# A nanobody against an HTH luxR-type domain-containing protein

The target is an HTH luxR-type domain-containing protein from Oscillospiraceae.

Target sequence: MTGRAKRIYFLLKNKSKENETERAMILKTAEEILTLKQWLVFRMKINGERNKEIAKKCGVSEATISEHWVTGLEKVSESCKYMLPVLRFSAEKSEGGRFLCEEWNAL

Starting nanobody, numbered sequentially along the chain: QVQLQESGGGLVQAGGSLRLSCAASGNISSINSNGWYRQAPGKEREFVAAIFLRGGTFYADSVKGRFTISRDNAKNTVYLQMNSLKPEDTAVYYCASYFHTYWGQGTQVTVSS

Folding the sequences together gives this model.
């Protein structure tokens, strides 16, 4: 996973107001470019869920979740390459997220 | 394939206004969002503004309050209204599709004091 992708992931998990606009732009980007399965995994990951937890909820392997996550995050990273400077992150983290496995299974 | 055609650039005095246009043609169903970028001589290309298909606009800090991005879906055209122009806004302005797969040729904006 590239350094930009890691920085984007940490930015998305940090809910500080300092980076609210950048987070919103990255989230809009992700929603528009990711497949539905990539987007569902992306949302669960940025809300703090681990691959093992997501895999159990969705009834798929951890490898499947990891593939959707890594592929999705790299797509987002490339799309944001020219849009955003590299940003500093605060230590604050967002708790949890809503379960999206029903949407996944409906696909 | 998508083609992007920019227009509206030119020479303007500081404090003036210009409106850039980016018309899209070809397989338009593959375009989700558009952005404006600029590159001054000797500098890297930088983000200016973006508009998303599902709503939302975003601006570089250096242009907030002065520039407005908008879209006319019927014409498949994205606009950049540039007000209160400053000499540091001088650059070639590029329109790009969201995935940076499609870029326009660029249009020169020159702001004189």
């Amino acid at each position: 996973m590239t350094g930009r992708a890691k920085r984007i992931y940490f930015l998305l998990k940090n809910k500080s107001k300092e980076n609210e606009t950048e987070r919103a732009m990255i989230l809009k980007t992700a929603e528009e470019i990711l497949t539905l399965k990539q987007w569902l995994v992306f949302r669960m990951k940025i809300n703090g869920e681990r691959n093992k937890e997501i895999a159990k909820k969705c009834g798929v392997s951890e490898a499947t979740i990891s593939e959707h996550w890594v592929t999705g995050l790299e797509k987002v990273s490339e799309s944001c390459k020219y849009m955003l400077p590299v940003l500093r992150f605060s230590a604050e983290k967002s708790e949890g997220g809503r379960f999206l496995c029903e949407e996944w299974n409906a696909l | 394939q998508v083609q992007l055609q920019e227009s509206g650039g030119g020479l303007v005095q500081a404090g003036g206004s210009l409106r850039l246009s980016c018309a899209a043609s070809g397989n338009i169903s593959s375009i989700n969002s558009n952005g404006w970028y600029r590159q001054a001589p000797g500098k890297e290309r930088e983000f200016v503004a973006a508009i998303f298909l599902r709503g939302g606009t975003f601006y570089a800090d250096s242009v907030k309050g002065r520039f407005t991005i908008s879209r006319d879906n019927a014409k498949n055209t994205v606009y950049l209204q540039m007000n209160s122009l400053k000499p540091e806004d001088t650059a070639v302005y590029y329109c790009a599709s969201y995935f940076h797969t499609y870029w326009g040729q660029g249009t020169q904006v020159t702001v004189s004091s």

All structures and binding outcomes here are computed predictions, and none has been measured in an experiment.

## Trial 1: F58H

The mutation F58H, in the binder's CDR2, is predicted to impair binding. Histidine keeps a flat ring but is smaller and more polar than phenylalanine. Neither the starting design nor the variant can be placed reliably on the target, so contacts cannot explain the result. The starting sequence remains the working design.

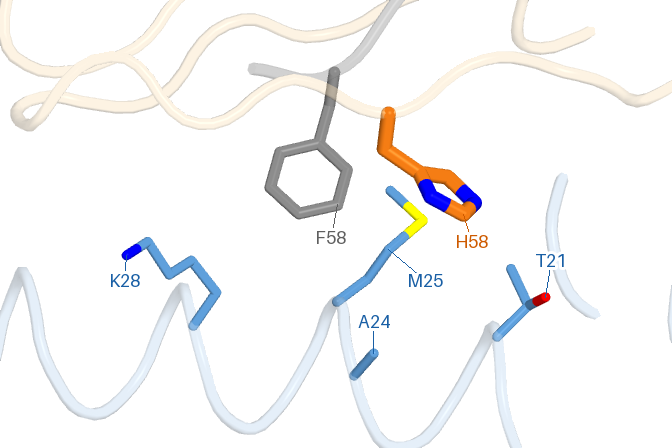
F58H is shown with target T21, A24, M25 and K28, with the old side chain in gray, the new one in orange and target residues in blue. Here and below, any dashes link polar atoms that lie close in one sampled model; the discussion ignores those that don't recur across predictions.

## Trial 2: F52T and F58Y

With F52T and F58Y together in CDR2, predicted binding is reduced. One mutation trades a ring for a small polar side chain, while the other adds a hydroxyl to a ring. The binding geometry is uncertain, and the loss cannot be assigned to either.

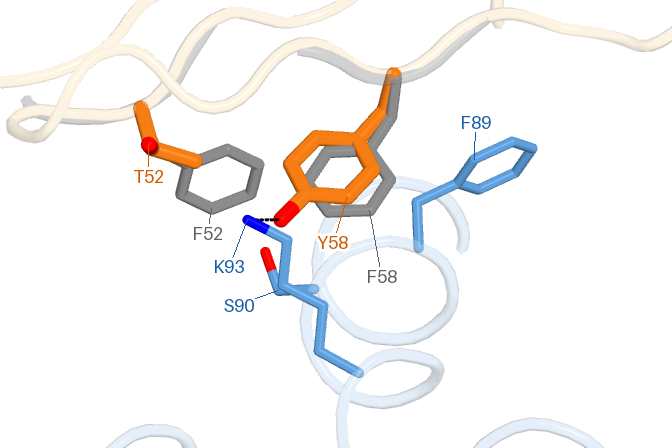
F52T and F58Y appear with target F89, S90 and K93, the old binder overlaid on the new pose.

## Trial 3: N32Q and F52I

Pairing N32Q in CDR1 with F52I in CDR2 is predicted to be harmful. Glutamine lengthens an amide side chain, and isoleucine keeps binder position 52 hydrophobic without a flat aromatic face. No trustworthy interface emerges to show which matters.

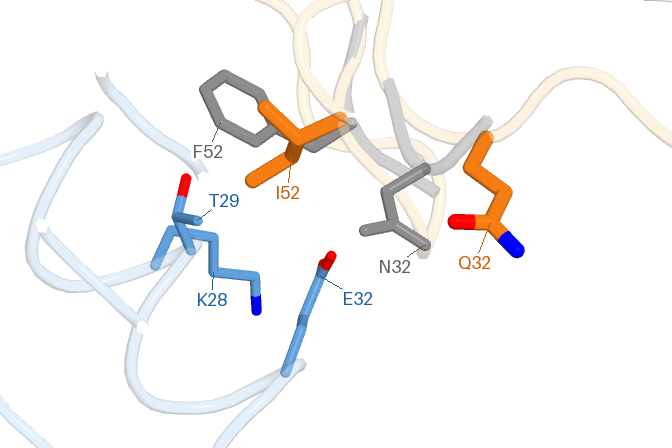
N32Q and F52I appear with target K28, T29 and E32, the old binder overlaid on the new pose.

## Trial 4: F52A and F58I

The CDR2 mutations F52A and F58I reduce predicted binding. Both replace aromatic rings with smaller aliphatic groups. This may leave less hydrophobic surface to bury, but the binder's placement is too doubtful to confirm it.

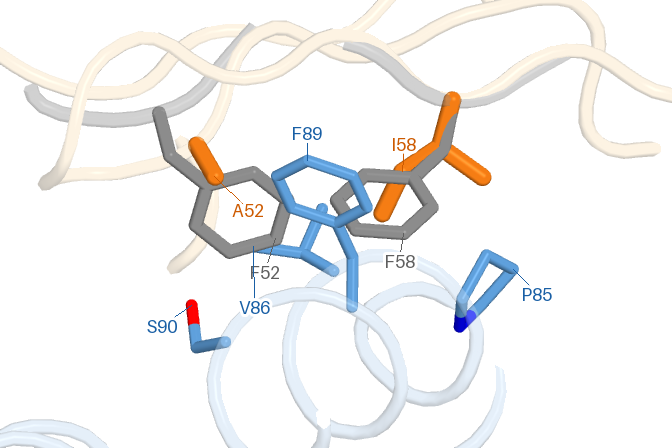
F52A and F58I appear with target P85, V86, F89 and S90, the old binder overlaid on the new pose.

## Trial 5: G55H and F58Y

G55H and F58Y, both in CDR2, are together predicted to impair binding. Replacing glycine can restrict the turns a loop makes, although no dependable contacts support that explanation here. F58Y has again come with a partner, so its own effect is unknown.

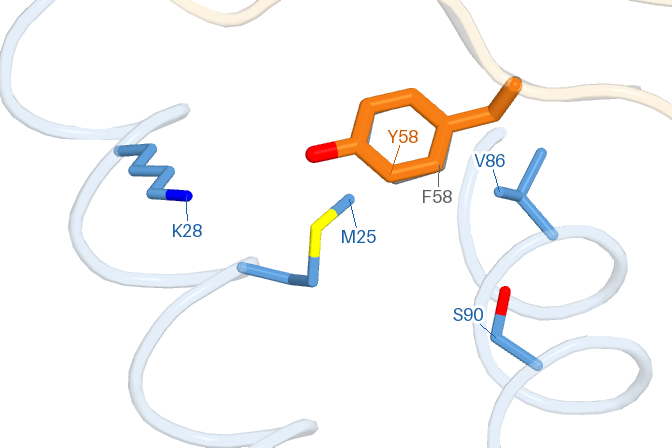
F58Y appears with target M25, K28, V86 and S90, the old binder overlaid on the new pose.

## Trial 6: G55Q and Y98S

When G55Q in CDR2 accompanies Y98S in CDR3, predicted binding is reduced. One loop gains a polar side chain and the other loses a large ring. The modelled complex remains ambiguous, leaving the cause open.

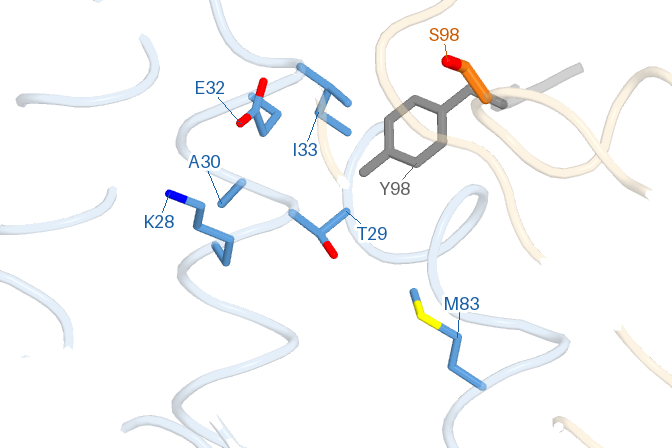
Y98S is shown with target K28, T29, E32, I33 and M83.

## Trial 7: F58T

On its own, F58T in CDR2 is predicted to be harmful. Histidine and threonine have now each fared worse than phenylalanine, which suggests that binder position 58 prefers a large nonpolar side chain, though there are no reliable contacts to check. The working design is still the starting sequence.

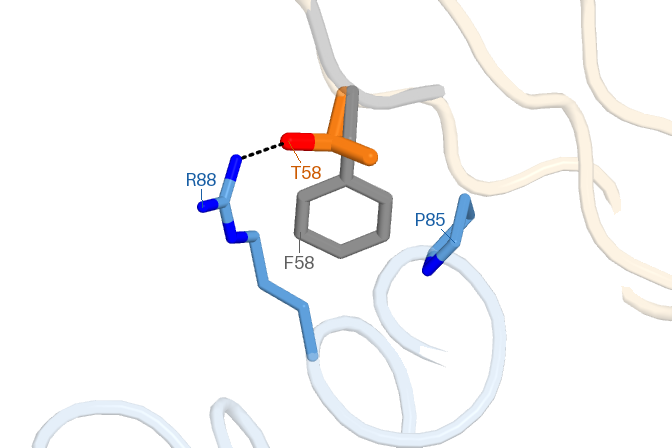
F58T appears with target P85 and R88, the old binder overlaid on the new pose.

## Trial 8: Y98L and T101D

With Y98L and T101D in CDR3, predicted binding is greatly improved. The binder now takes a credible position against the target's helices. Its L98 packs against target M83, and the backbones of these residues share a hydrogen bond. Binder D101 rests against target Y82.

Leucine is a natural partner for the flexible, nonpolar side chain of methionine. Aspartate adds a negative charge, but forms no salt bridge with the target. Since the mutations arrive together, neither can take the credit alone. Both enter the working design.

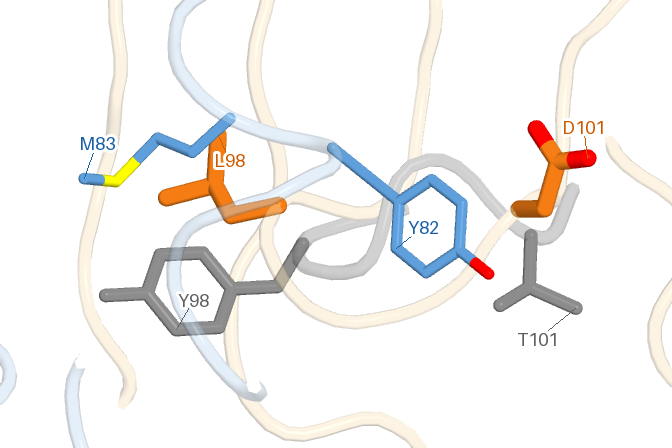
Y98L and T101D appear with target Y82 and M83, the old binder overlaid on the new pose.

## Trial 9: F99H

F99H in CDR3 is predicted to improve binding. The binder's phenylalanine lies against target T29 and S79, whereas histidine keeps only the packing with T29. Packing alone therefore does not explain the gain. A smaller ring capable of hydrogen bonding may be better suited to these polar neighbours. H99 is carried forward.

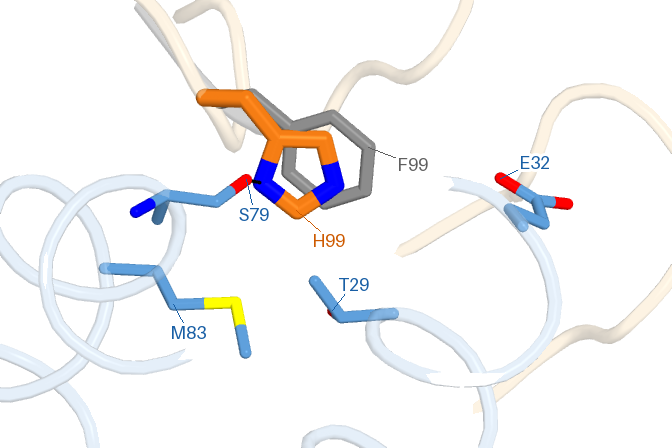
F99H is shown with target T29, E32, S79 and M83.

## Trial 10: S33L and F52T

Combining S33L in CDR1 with F52T in CDR2 sharply reduces predicted binding. In the working design, binder S33 only grazes target E32, while binder F52 lies across target M25, K28, T29 and E32, on successive turns of a helix. The variant has no well-defined placement.

Threonine is probably too short to cover that surface, though the bulkier leucine could also interfere. Neither mutation is kept.

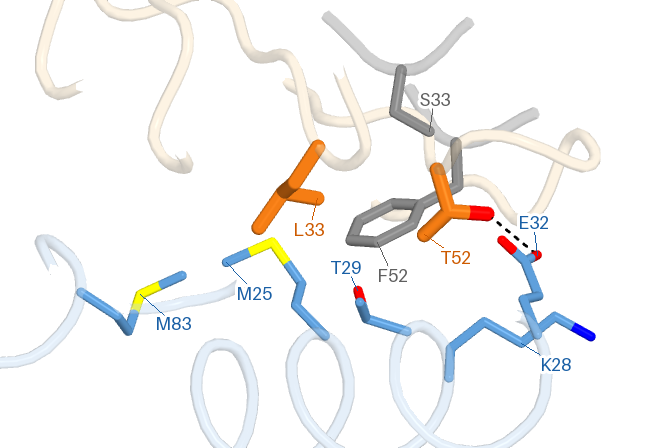
S33L and F52T are shown with target M25, K28, T29, E32 and M83.

## Trial 11: F52L

The single CDR2 mutation F52L is predicted to be very harmful. With the ring that covers target M25, K28, T29 and E32 gone, the binder can no longer be positioned with confidence. Hydrophobicity alone appears insufficient, perhaps because branched leucine cannot reproduce a broad, flat face against the helix. The working design keeps F52.

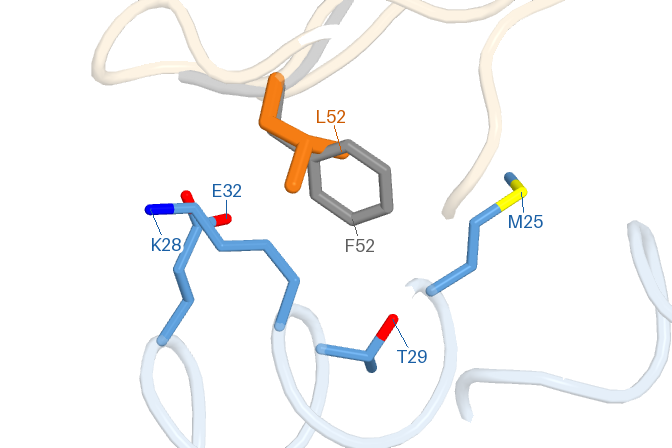
F52L appears with target M25, K28, T29 and E32, the variant overlaid on the earlier design's pose.

## Trial 12: L98R

L98R in CDR3 is predicted to impair binding severely. Leucine sits against target M83, whereas the arginine variant yields no reliable interface. A long, charged side chain is costly to remove from water, and methionine offers no opposite charge in return, which may account for the loss. L98 stays.

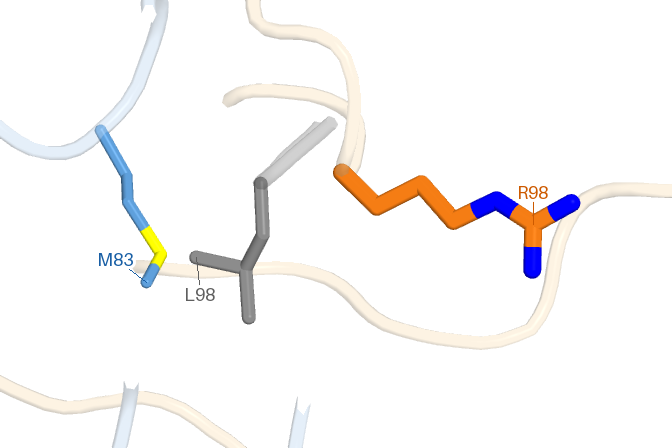
L98R appears with target M83, the variant overlaid on the earlier design's pose.

## Trial 13: H100F

After H100F in CDR3, predicted binding is essentially unchanged. Either ring only brushes target Y82, so the extra hydrophobicity seems to find little surface to bury. The working design retains H100.

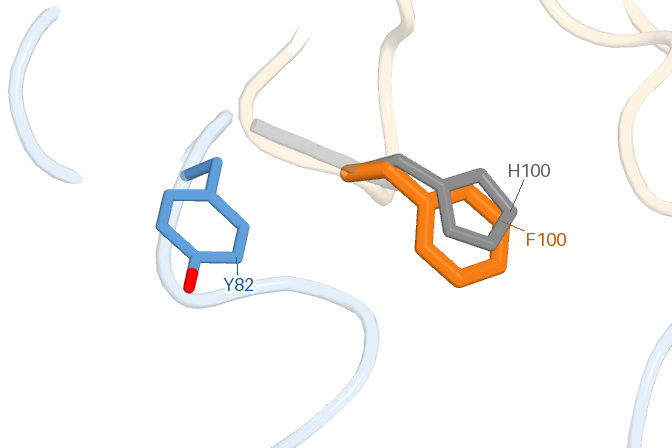
H100F is shown with target Y82.

## Trial 14: F52L and D101Y

F52L in CDR2 and D101Y in CDR3 together greatly reduce predicted binding. Beforehand, binder F52 covers target M25, K28, T29 and E32, and binder D101 meets target Y82. Afterwards, the arrangement of the complex is uncertain.

F52L causes a large loss by itself, so this trial shows only that tyrosine at binder position 101 fails to rescue it. Both mutations are dropped.

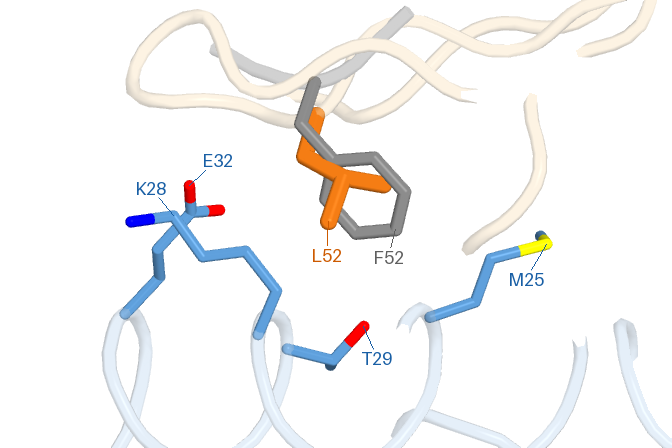
F52L is shown with target M25, K28, T29 and E32.

## Trial 15: F52W and R54K

The CDR2 pair F52W and R54K is predicted to be harmful. Tryptophan preserves the packing with target K28, T29 and E32 but loses M25. Binder R54 hydrogen bonds to target E32 through its own backbone, whereas K54 bonds to the backbone of E32. Both residues also pack against that glutamate.

The survival of a defined interface fits a preference for an aromatic ring at binder position 52. The decline could reflect the lost methionine contact, the altered hydrogen bond or both, and the pair is not adopted.

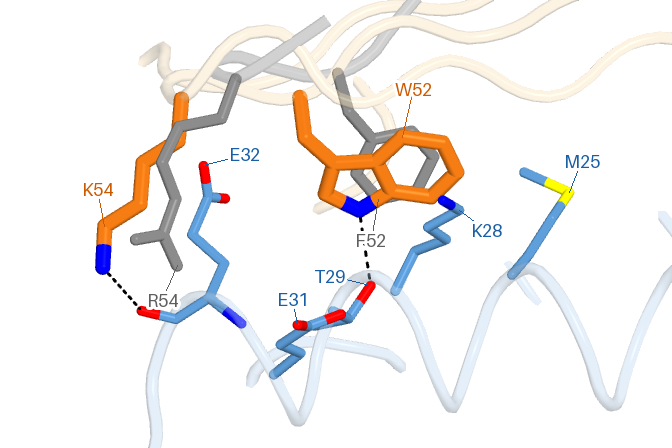
F52W and R54K are shown with target M25, K28, T29, E31 and E32.

## Trial 16: I28T and G56S

I28T in CDR1 and G56S in CDR2 are jointly predicted to be helpful. Binder G56 scarcely reaches target K28, but serine packs against it and forms a hydrogen bond. Nearby, the backbone of binder L53 gains a hydrogen bond to target E32. Binder position 28 makes no lasting target contact as either isoleucine or threonine.

Serine's small polar side chain suits a lysine neighbour, making G56S the more evident explanation, but an indirect effect of I28T cannot be excluded. Both join the working design.

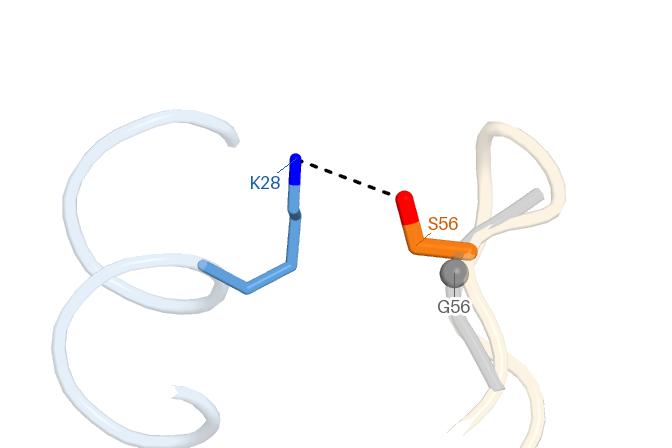
G56S is shown with target K28.

## Trial 17: N34M and L53S

N34M in CDR1 with L53S in CDR2 leaves predicted binding about the same. Binder position 34 has no consistent contact with the target before or after. Binder L53 bonds to target E32 through its backbone, and S53 also hydrogen bonds to E32, so the exchange may be roughly even. The working design stays as it is.

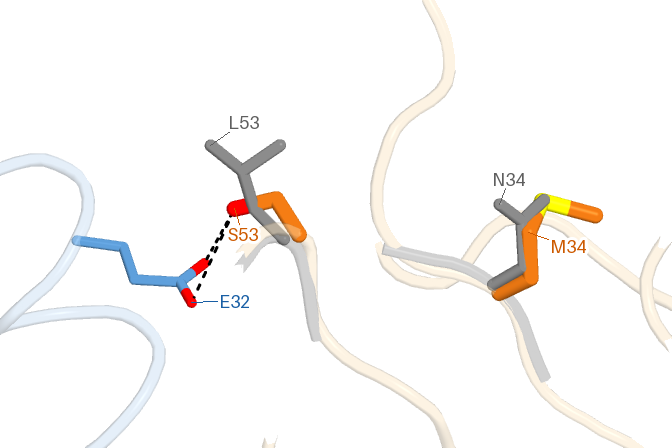
N34M and L53S are shown with target E32.

## Trial 18: R54E

With R54E in CDR2, predicted binding is greatly reduced. The backbone hydrogen bond from binder R54 to target E32 disappears. The new glutamate packs against target K28 and forms a salt bridge with it, but also lies close to the negative charge of E32.

The changes spread across the interface. Binder S56 loses its hydrogen bond and packing with target K28, and binder H99 loses a hydrogen bond to the backbone of target S79. In exchange, binder S33 hydrogen bonds to target E32, the backbone of binder L98 bonds to target S79, and H99 meets target I33. Charge repulsion and competition for K28 plausibly outweigh these gains, and R54 is retained.

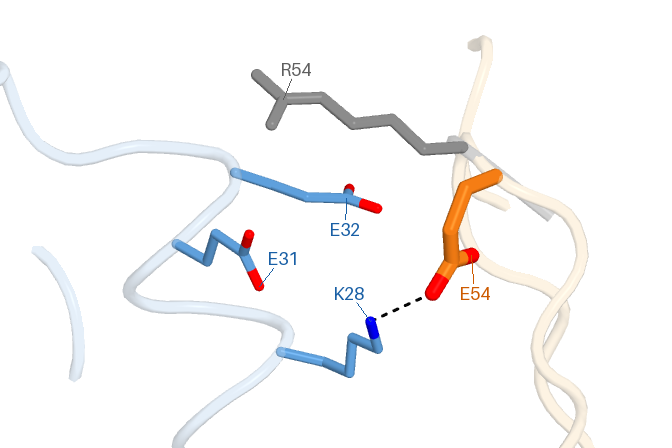
R54E is shown with target K28, E31 and E32.

## The final design and what the target favors

The best design overall is the working design from trial 16, which carries I28T, G56S, Y98L, F99H and T101D. Its predicted binding is greatly improved over the start, and its interface is modelled with moderate confidence.

Final sequence: QVQLQESGGGLVQAGGSLRLSCAASGNTSSINSNGWYRQAPGKEREFVAAIFLRGSTFYADSVKGRFTISRDNAKNTVYLQMNSLKPEDTAVYYCASLHHDYWGQGTQVTVSS

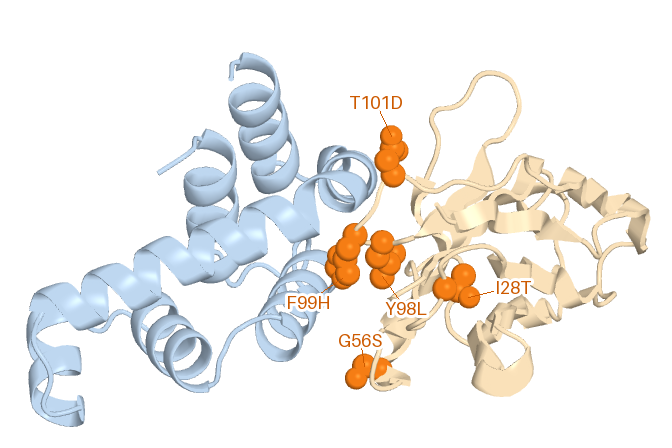
The final complex is shown with the target in pale blue, the binder in pale orange and the side chains that differ from the start as orange spheres.

The predictions favor aromatic side chains against the target helix bearing M25. Binder F52 covers target M25, K28, T29 and E32, and binder F58 covers target A24, M25 and K28. Every trial replacing either phenylalanine lowers predicted binding, although many include another mutation and F58 is varied only in the starting design. In the binder's framework, F47 meets target M25 and L87, and Y37 meets target V86, but neither is tested by mutation.

Beside these rings, the favored design hydrogen bonds to the target's charged residues, with binder S56 engaging K28 and the backbones of binder L53 and R54 engaging E32. In CDR3, the predictions favor nonpolar L98 near target M83 together with D101 against target Y82, and the polar ring of H99 against target T29 and the backbone of S79. Binder positions 34, 53 and 100 appear tolerant of the replacements tried.

The predictions argue against a nonaromatic side chain at binder position 52, a smaller polar one at 58, arginine at 98 and a negative charge at 54, even when that charge gains a salt bridge.